# Design review: a minibinder for small ribosomal subunit protein bS6

The target is bacterial small ribosomal subunit protein bS6.

Target sequence: MNECVKACPWEGVRTLAKRQYEAILILNPNVTEEELGTVQERVLNQIAVRGGEVSRVDTWGRRRMFYPIKHSRDGHYVICHFVADAPAIKLIENNWRITDGLLRHLVVRLGDA

Starting binder sequence: GFDMRTSNGKLLRVYFEVTDNDKDGKGLYDVYLAIYNMENGKPRLLQVFMYWKSKDKDATKKISESTFSKFASQLSPEDRKLAEEAYKAYLAQ

The predicted pose of the binder on its target:
Amino acid sequence: MNECVKACPWEGVRTLAKRQYEAILILNPNVTEEELGTVQERVLNQIAVRGGEVSRVDTWGRRRMFYPIKHSRDGHYVICHFVADAPAIKLIENNWRITDGLLRHLVVRLGDA
Amino acid sequence: GFDMRTSNGKLLRVYFEVTDNDKDGKGLYDVYLAIYNMENGKPRLLQVFMYWKSKDKDATKKISESTFSKFASQLSPEDRKLAEEAYKAYLAQ
């Protein structure tokens, strides 16, 4: 599988390319449904603030966590598919780390966009 | 993480991650195992396990068979079979 890339010199330089990611987001379920929606919107907006583009959001809903977080045995699970530059991921995660109502986050790289 | 094919040819991605998510203020690392069905070019998360907090960012403890089976029993029979193959491959890493 050697796809020989016939490139100009500039094509040998890695260009910024969007990559596909999935965020597994676990929100505090012990709030009103209105507050839950507000936190979810804030969390997803951090992707857009860093130039990411959300393509799909799947809500799994309330599920038991194997390891309790902040006095909660359950979490509200949101699975978000998005594309972003690789450097943006750390910046997005840094914002998520300080976001009230977001208990855990995990970002998985799925492939190139 | 790593990609694998099941015995019936389905493509899975098995993702293992240790993260510094210290929202509890305890100075611990979170350890995850996530299993994806990658067929049709659209990843679908089958299951995610958060199974360990560790003081060591190079955590070596793996999810036990009994814990895995408990959470895998919640999947459809078809998804459970896929997850079991991924778990066996994960243990072989």

All structures and binding effects described here are computed predictions, and none has been measured.

## Round 1: Y32→L

According to the structural model, Y32→L decreases binding to the target. Binder Y32, on strand 3, rests against target L106, while the leucine variant has no reliable pose. A smaller, nonaromatic side chain may cover this patch less well. The starting design stays.

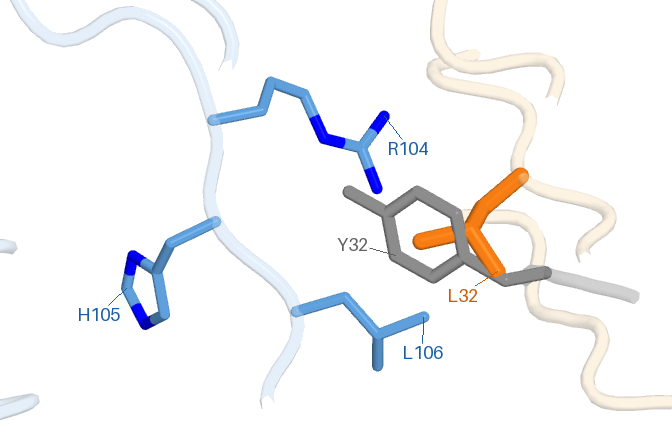
Y32→L beside target R104, H105 and L106, with the old side chain in gray, the new one in orange and target residues in blue. These views use one predicted model apiece and draw its polar contacts as dashes; the text follows the consensus of the predictions, so the two can differ.

## Round 2: R13→S

The binder with R13→S is expected to bind less avidly than the starting design. From strand 2, binder R13 hydrogen-bonds to the backbone of target L110. Serine is probably too short to do the same, although the variant cannot be placed with confidence. R13 is kept.

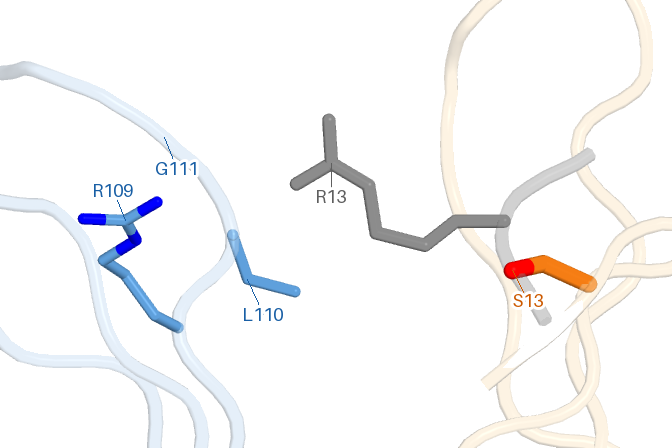
R13→S near target R109, L110 and G111.

## Round 3: V48→M

Following V48→M, the binder is predicted to hold the target less tightly. Binder V48, on strand 4, sits against target I24. Methionine is also hydrophobic, but its longer, more flexible chain may fit less well than compact valine. No dependable pose is available to confirm this, and the change is dropped.

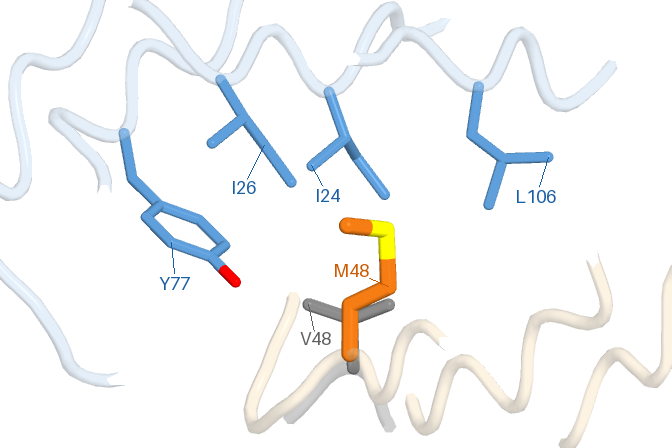
V48→M among target I24, I26, Y77 and L106.

## Round 4: K23→W/Y36→G/M38→Y

The K23→W/Y36→G/M38→Y variant's predicted affinity sinks below that of the starting design. Binder K23 reaches from a loop to hydrogen-bond with the backbone of target W96, T99 and L102. Binder Y36, on strand 3, hydrogen-bonds to target E22 and lies against V108 and L110, while binder loop residue M38 has no lasting contact.

The variant's pose is uncertain. Losing either the lysine's amino group or the tyrosine's ring could explain the result, and none of the changes is kept.

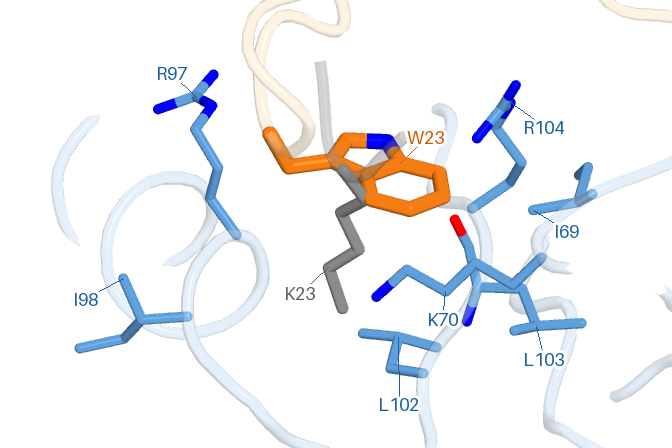
K23→W, laid onto the earlier design's pose, near target I69, R97, L102, L103 and R104.

## Round 5: Y36→N

If Y36→N is built into the binder, the target is expected to find it a looser partner. Asparagine can form hydrogen bonds, but probably cannot both reach target E22 and cover target V108 and L110 as tyrosine does. No trustworthy pose emerges, and Y36 stays.

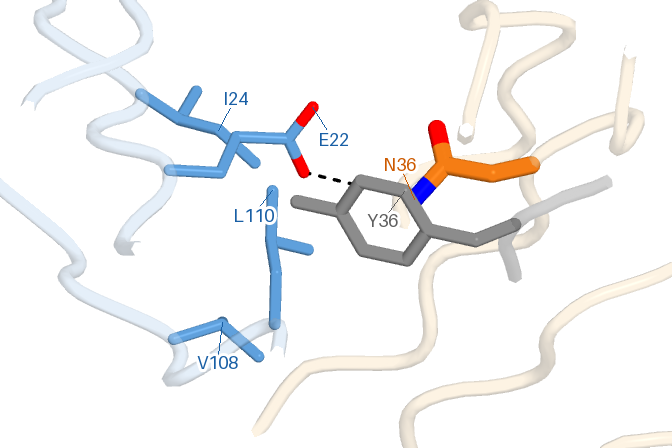
Y36→N with target E22, I24, V108 and L110.

## Round 6: M50→F

The M50→F variant is predicted to show much stronger binding than the starting design. On binder strand 4, methionine contacts target Y67, whereas phenylalanine settles against target I26, R104 and L106. The rigid ring plausibly fills a largely nonpolar patch on the target's sheet.

Elsewhere, binder V48 gains contact with target Y77, binder T19 meets target L106, and binder K23 hydrogen-bonds to the backbone of target R97. This becomes the best design so far.

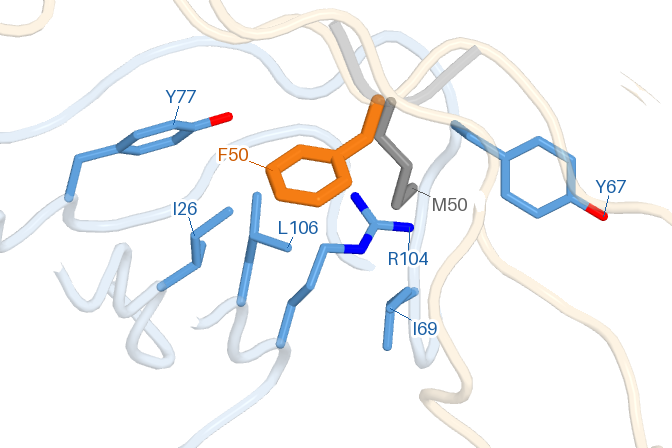
M50→F among target I26, Y67, I69, Y77, R104 and L106.

## Round 7: W52→R

In the structural model, W52→R greatly decreases binding. Binder W52, on strand 4, only grazes target Y67. Arginine makes fuller contact there but brings a positive charge close to target R104, a possible source of repulsion. The binder shifts, and its T19 and N21 lose target L106 and R104, respectively. The design with M50→F alone stays.

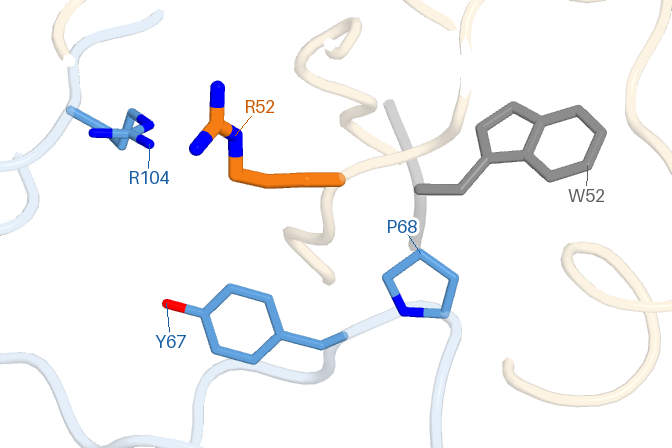
W52→R near target Y67, P68 and R104.

## Round 8: D30→E

The binder with D30→E should, by prediction, bind less avidly than the best design so far. Binder D30, on strand 3, forms a salt bridge with target R104. Glutamate keeps the bridge and adds packing, but binder T19, N21 and K23 lose contacts with target L106, R104 and L103, respectively. The extra length may disturb that binder loop, outweighing new contacts with target F66. D30 is kept.

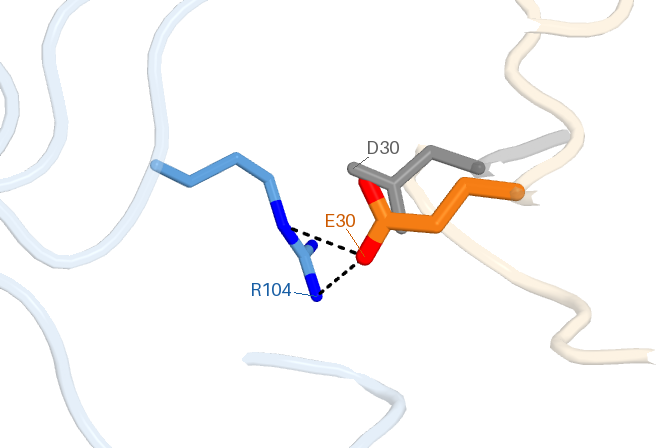
D30→E beside target R104.

## Round 9: Y32→W/Y51→W/W52→R

Following Y32→W/Y51→W/W52→R, the binder is predicted to bind more tightly. Binder W32 spans target R104, H105 and L106, where tyrosine meets only L106. On strand 4, binder W51 lies against target F66 and Y67, where tyrosine merely brushes Y67. Binder R52 again sits near target R104, and the pose shifts.

Since W52→R alone is unfavorable, one or both new tryptophans probably compensate for it, though their shares cannot be separated. All three changes are carried forward with M50→F.

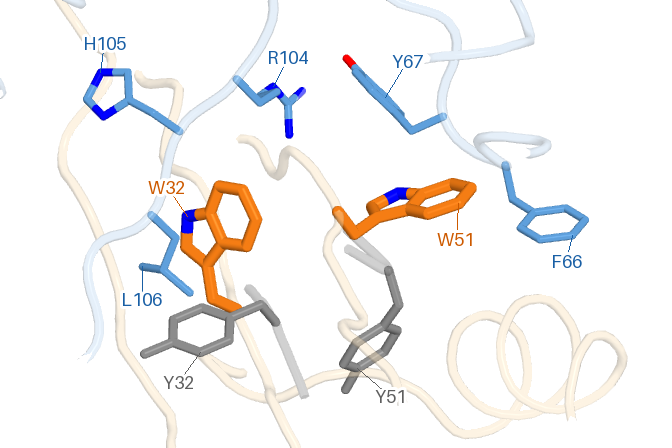
Y32→W and Y51→W with target F66, Y67, R104, H105 and L106.

## Round 10: W32→L

The W32→L variant's computed affinity falls far below that of the best design so far. Leucine keeps target L106 but gives up R104 and H105. The binder moves, and its R13 and Q74 lose their hydrogen bonds to the target backbone. Together with round 1, this suggests that position 32 needs a broad aromatic surface. W32 stays.

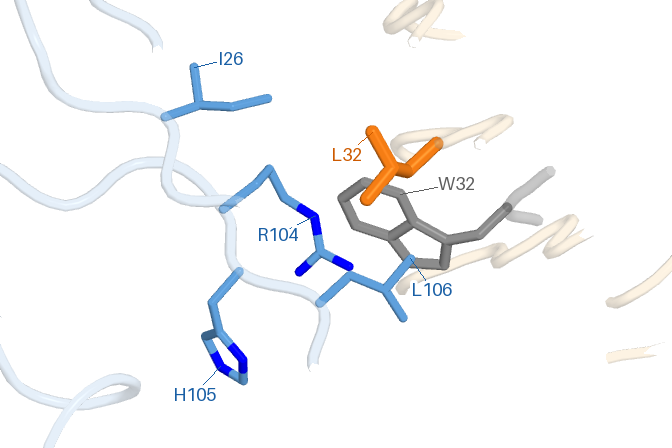
W32→L near target I26, R104, H105 and L106.

## Round 11: Y36→G/L45→H/Q47→V

With Y36→G/L45→H/Q47→V, the binder is expected to be a far looser partner for the target. Glycine removes the ring that meets target E22, V108 and L110. On binder strand 4, polar histidine replaces a leucine nestled against hydrophobic target I24, W60 and I79, while binder Q47 has only glancing contact with target W60 and R63.

The first two changes are the likelier causes, but the variant has no reliable pose and the effects are entangled. It is set aside.

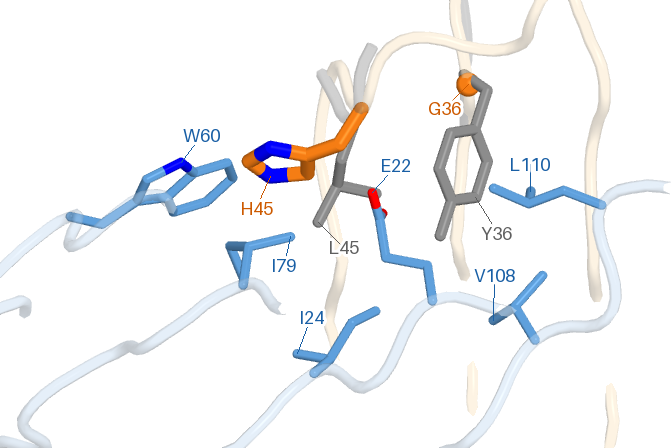
L45→H and Y36→G, laid onto the earlier design's pose, with target E22, I24, W60, I79, V108 and L110.

## Round 12: R13→F

The R13→F variant is predicted to show much weaker binding than the best design so far. Phenylalanine cannot donate arginine's hydrogen bond to the backbone of target L110 and finds no stable contact of its own. The pose shifts, and binder Y15 loses target L106 and V108. As with serine, the missing long hydrogen-bond donor is a plausible cause. R13 remains.

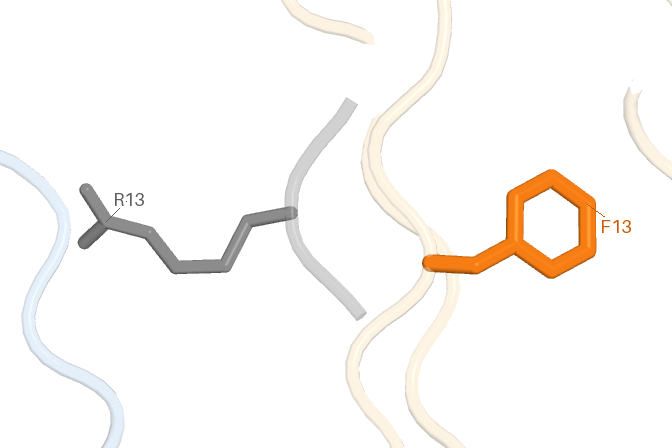
R13→F, with the old binder laid onto the new pose and no target residue close enough to be drawn.

## Round 13: F71→N

According to the model, F71→N sharply decreases binding. F71, on the binder's helix 1, rests against F66 in a target loop. In a shifted pose, N71 instead makes hydrogen bonds with target R63 and R64, and binder K70 also loses target F66. The new polar contacts apparently do not replace the aromatic pairing, and F71 is kept.

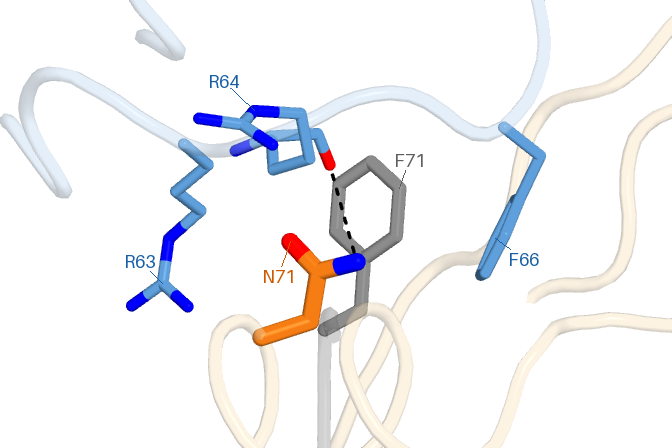
F71→N near target R63, R64 and F66, with the old binder laid onto the new pose.

## Round 14: F71→D

The binder with F71→D is expected to bind far less avidly than the best design so far. Aspartate gives up target F66 and only skims target R63. As the pose shifts, binder W51 and K70 also lose target F66. Both polar replacements thus suggest that this target loop prefers a hydrophobic partner at position 71. The change is dropped.

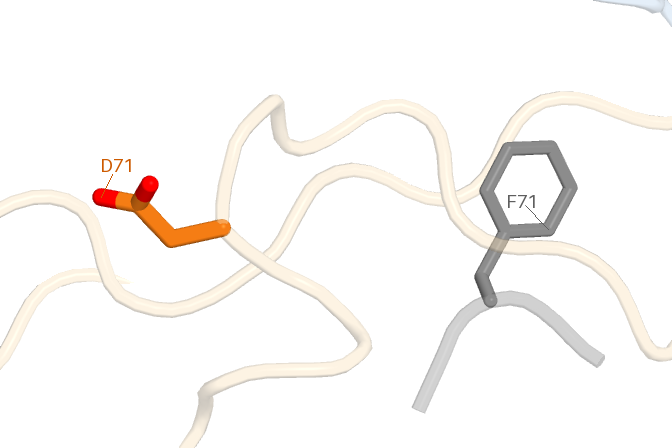
F71→D, with the old binder laid onto the new pose and no target residue near enough to show.

## Round 15: L45→N/R52→E/Q74→W

Following L45→N/R52→E/Q74→W, the binder is predicted to bind much less tightly. Asparagine replaces the leucine facing target I24, W60 and I79. Tryptophan replaces a helix 1 glutamine that hydrogen-bonds to target R63 and the R64 backbone and touches target F66.

Glutamate at binder position 52 might relieve repulsion from target R104, but any benefit is hidden in this combination, which cannot be placed confidently. None of it is kept.

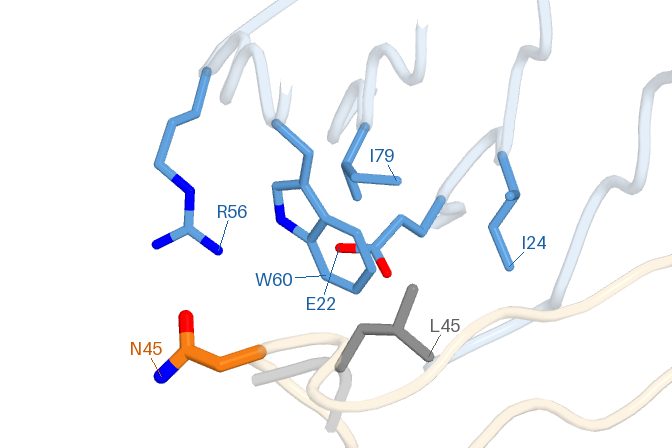
L45→N, laid onto the earlier design's pose, with target E22, I24, R56, W60 and I79.

## Round 16: Q74→V

The Q74→V variant's modelled affinity drops far below that of the best design so far. Valine keeps none of glutamine's contacts with target R63, R64 and F66. Binder F71 also loses target F66, and binder R13 loses its bond to target L110. Valine's short reach, lack of a polar group and poor fit to helices may all contribute. Q74 stays.

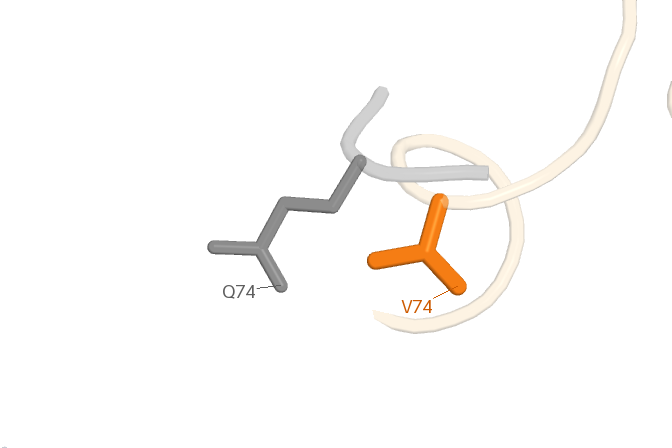
Q74→V, with the old binder laid onto the new pose and no target residue within drawing range.

## Round 17: Q74→S

If Q74→S is introduced, the target is predicted to find the binder a looser partner. Serine is polar but makes no lasting contact with target R63, R64 or F66, which suggests that length matters. Binder F71 retains target F66 here, perhaps explaining why the loss is smaller than with valine. Q74 is again kept.

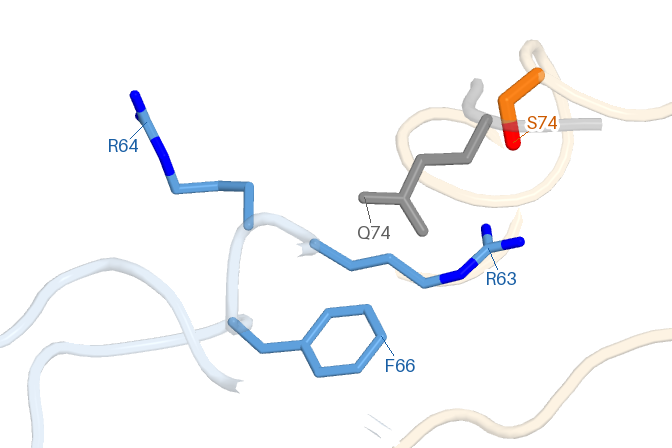
Q74→S near target R63, R64 and F66.

## Round 18: T6→D

The T6→D variant is expected to show stronger binding than the best design so far. Neither residue at this position on binder strand 1 makes steady contact with the target, so direct contacts do not explain the gain.

Elsewhere, binder Y15 trades target L106 for L110 and a hydrogen bond to the R109 backbone, and binder N21 regains target R104. Binder W51 and K70 lose target Y67 and F66, respectively. T6→D is carried forward.

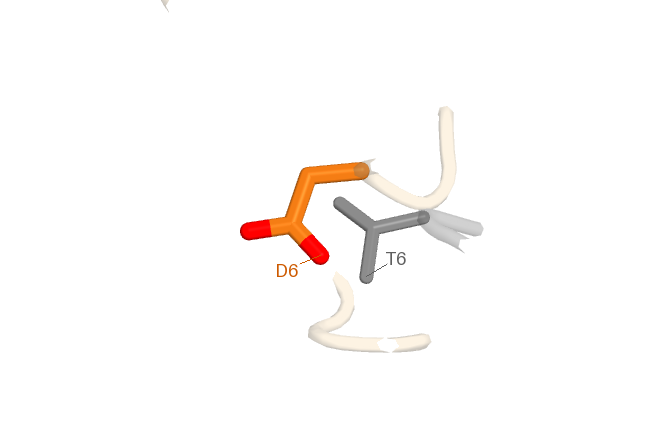
T6→D, with no target residue close enough to be drawn.

## Round 19: E17→I

According to the structural model, E17→I leaves binding about the same. On binder strand 2, both glutamate and isoleucine lie against target L106. Binder R13 and Y15 lose their contacts with target L110, which may offset any benefit from the more hydrophobic side chain. E17 stays.

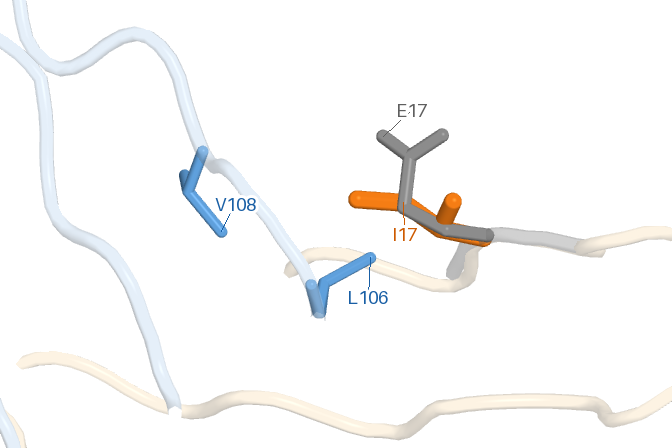
E17→I beside target L106 and V108.

## The resulting design

The best design overall comes from round 18 and carries T6→D/Y32→W/M50→F/Y51→W/W52→R. It is predicted to bind far more strongly than the starting design, and its interface is modelled with confidence.

Final binder sequence: GFDMRDSNGKLLRVYFEVTDNDKDGKGLYDVWLAIYNMENGKPRLLQVFFWRKSKDKDATKKISESTFSKFASQLSPEDRKLAEEAYKAYLAQ

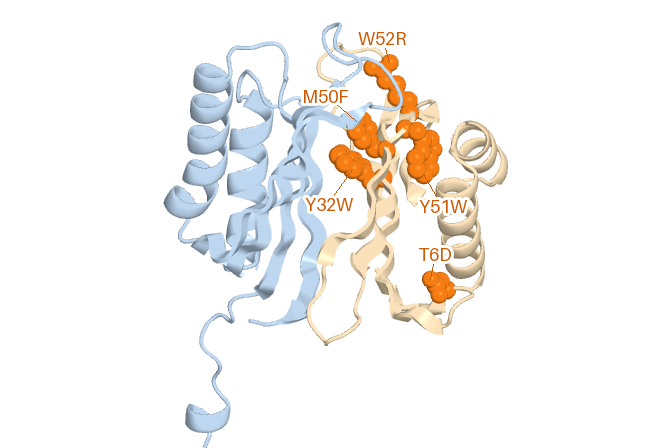
The whole final complex, with the target in pale blue, the binder in pale orange and side chains that differ from the start as orange spheres.

## What this target wants from a binder

The predictions favor broad aromatic side chains over target I26, R104, H105 and L106. Binder F50 gives the clearest single gain, and W32 covers the same patch. Beside them, the predictions favor aliphatic L45 and compact V48 against target I24, and Y36 bridging target E22, V108 and L110. The target's F66 loop is best met by an aromatic ring at binder position 71 and glutamine at 74.

Polar contacts appear to need a suitable reach: long binder R13 and K23 for the target backbone, and short binder D30 for target R104, although K23 is never changed alone. Binder D6 is favored for reasons that remain unclear.

The predictions argue against leucine at binder position 32, methionine at 48, glutamate at 30, serine or phenylalanine at 13, small side chains at 36 or 74, and polar ones at 71. Positive charge near target R104 also calls for caution: binder R52 is carried forward only as part of a combination, and on its own it greatly weakens predicted binding.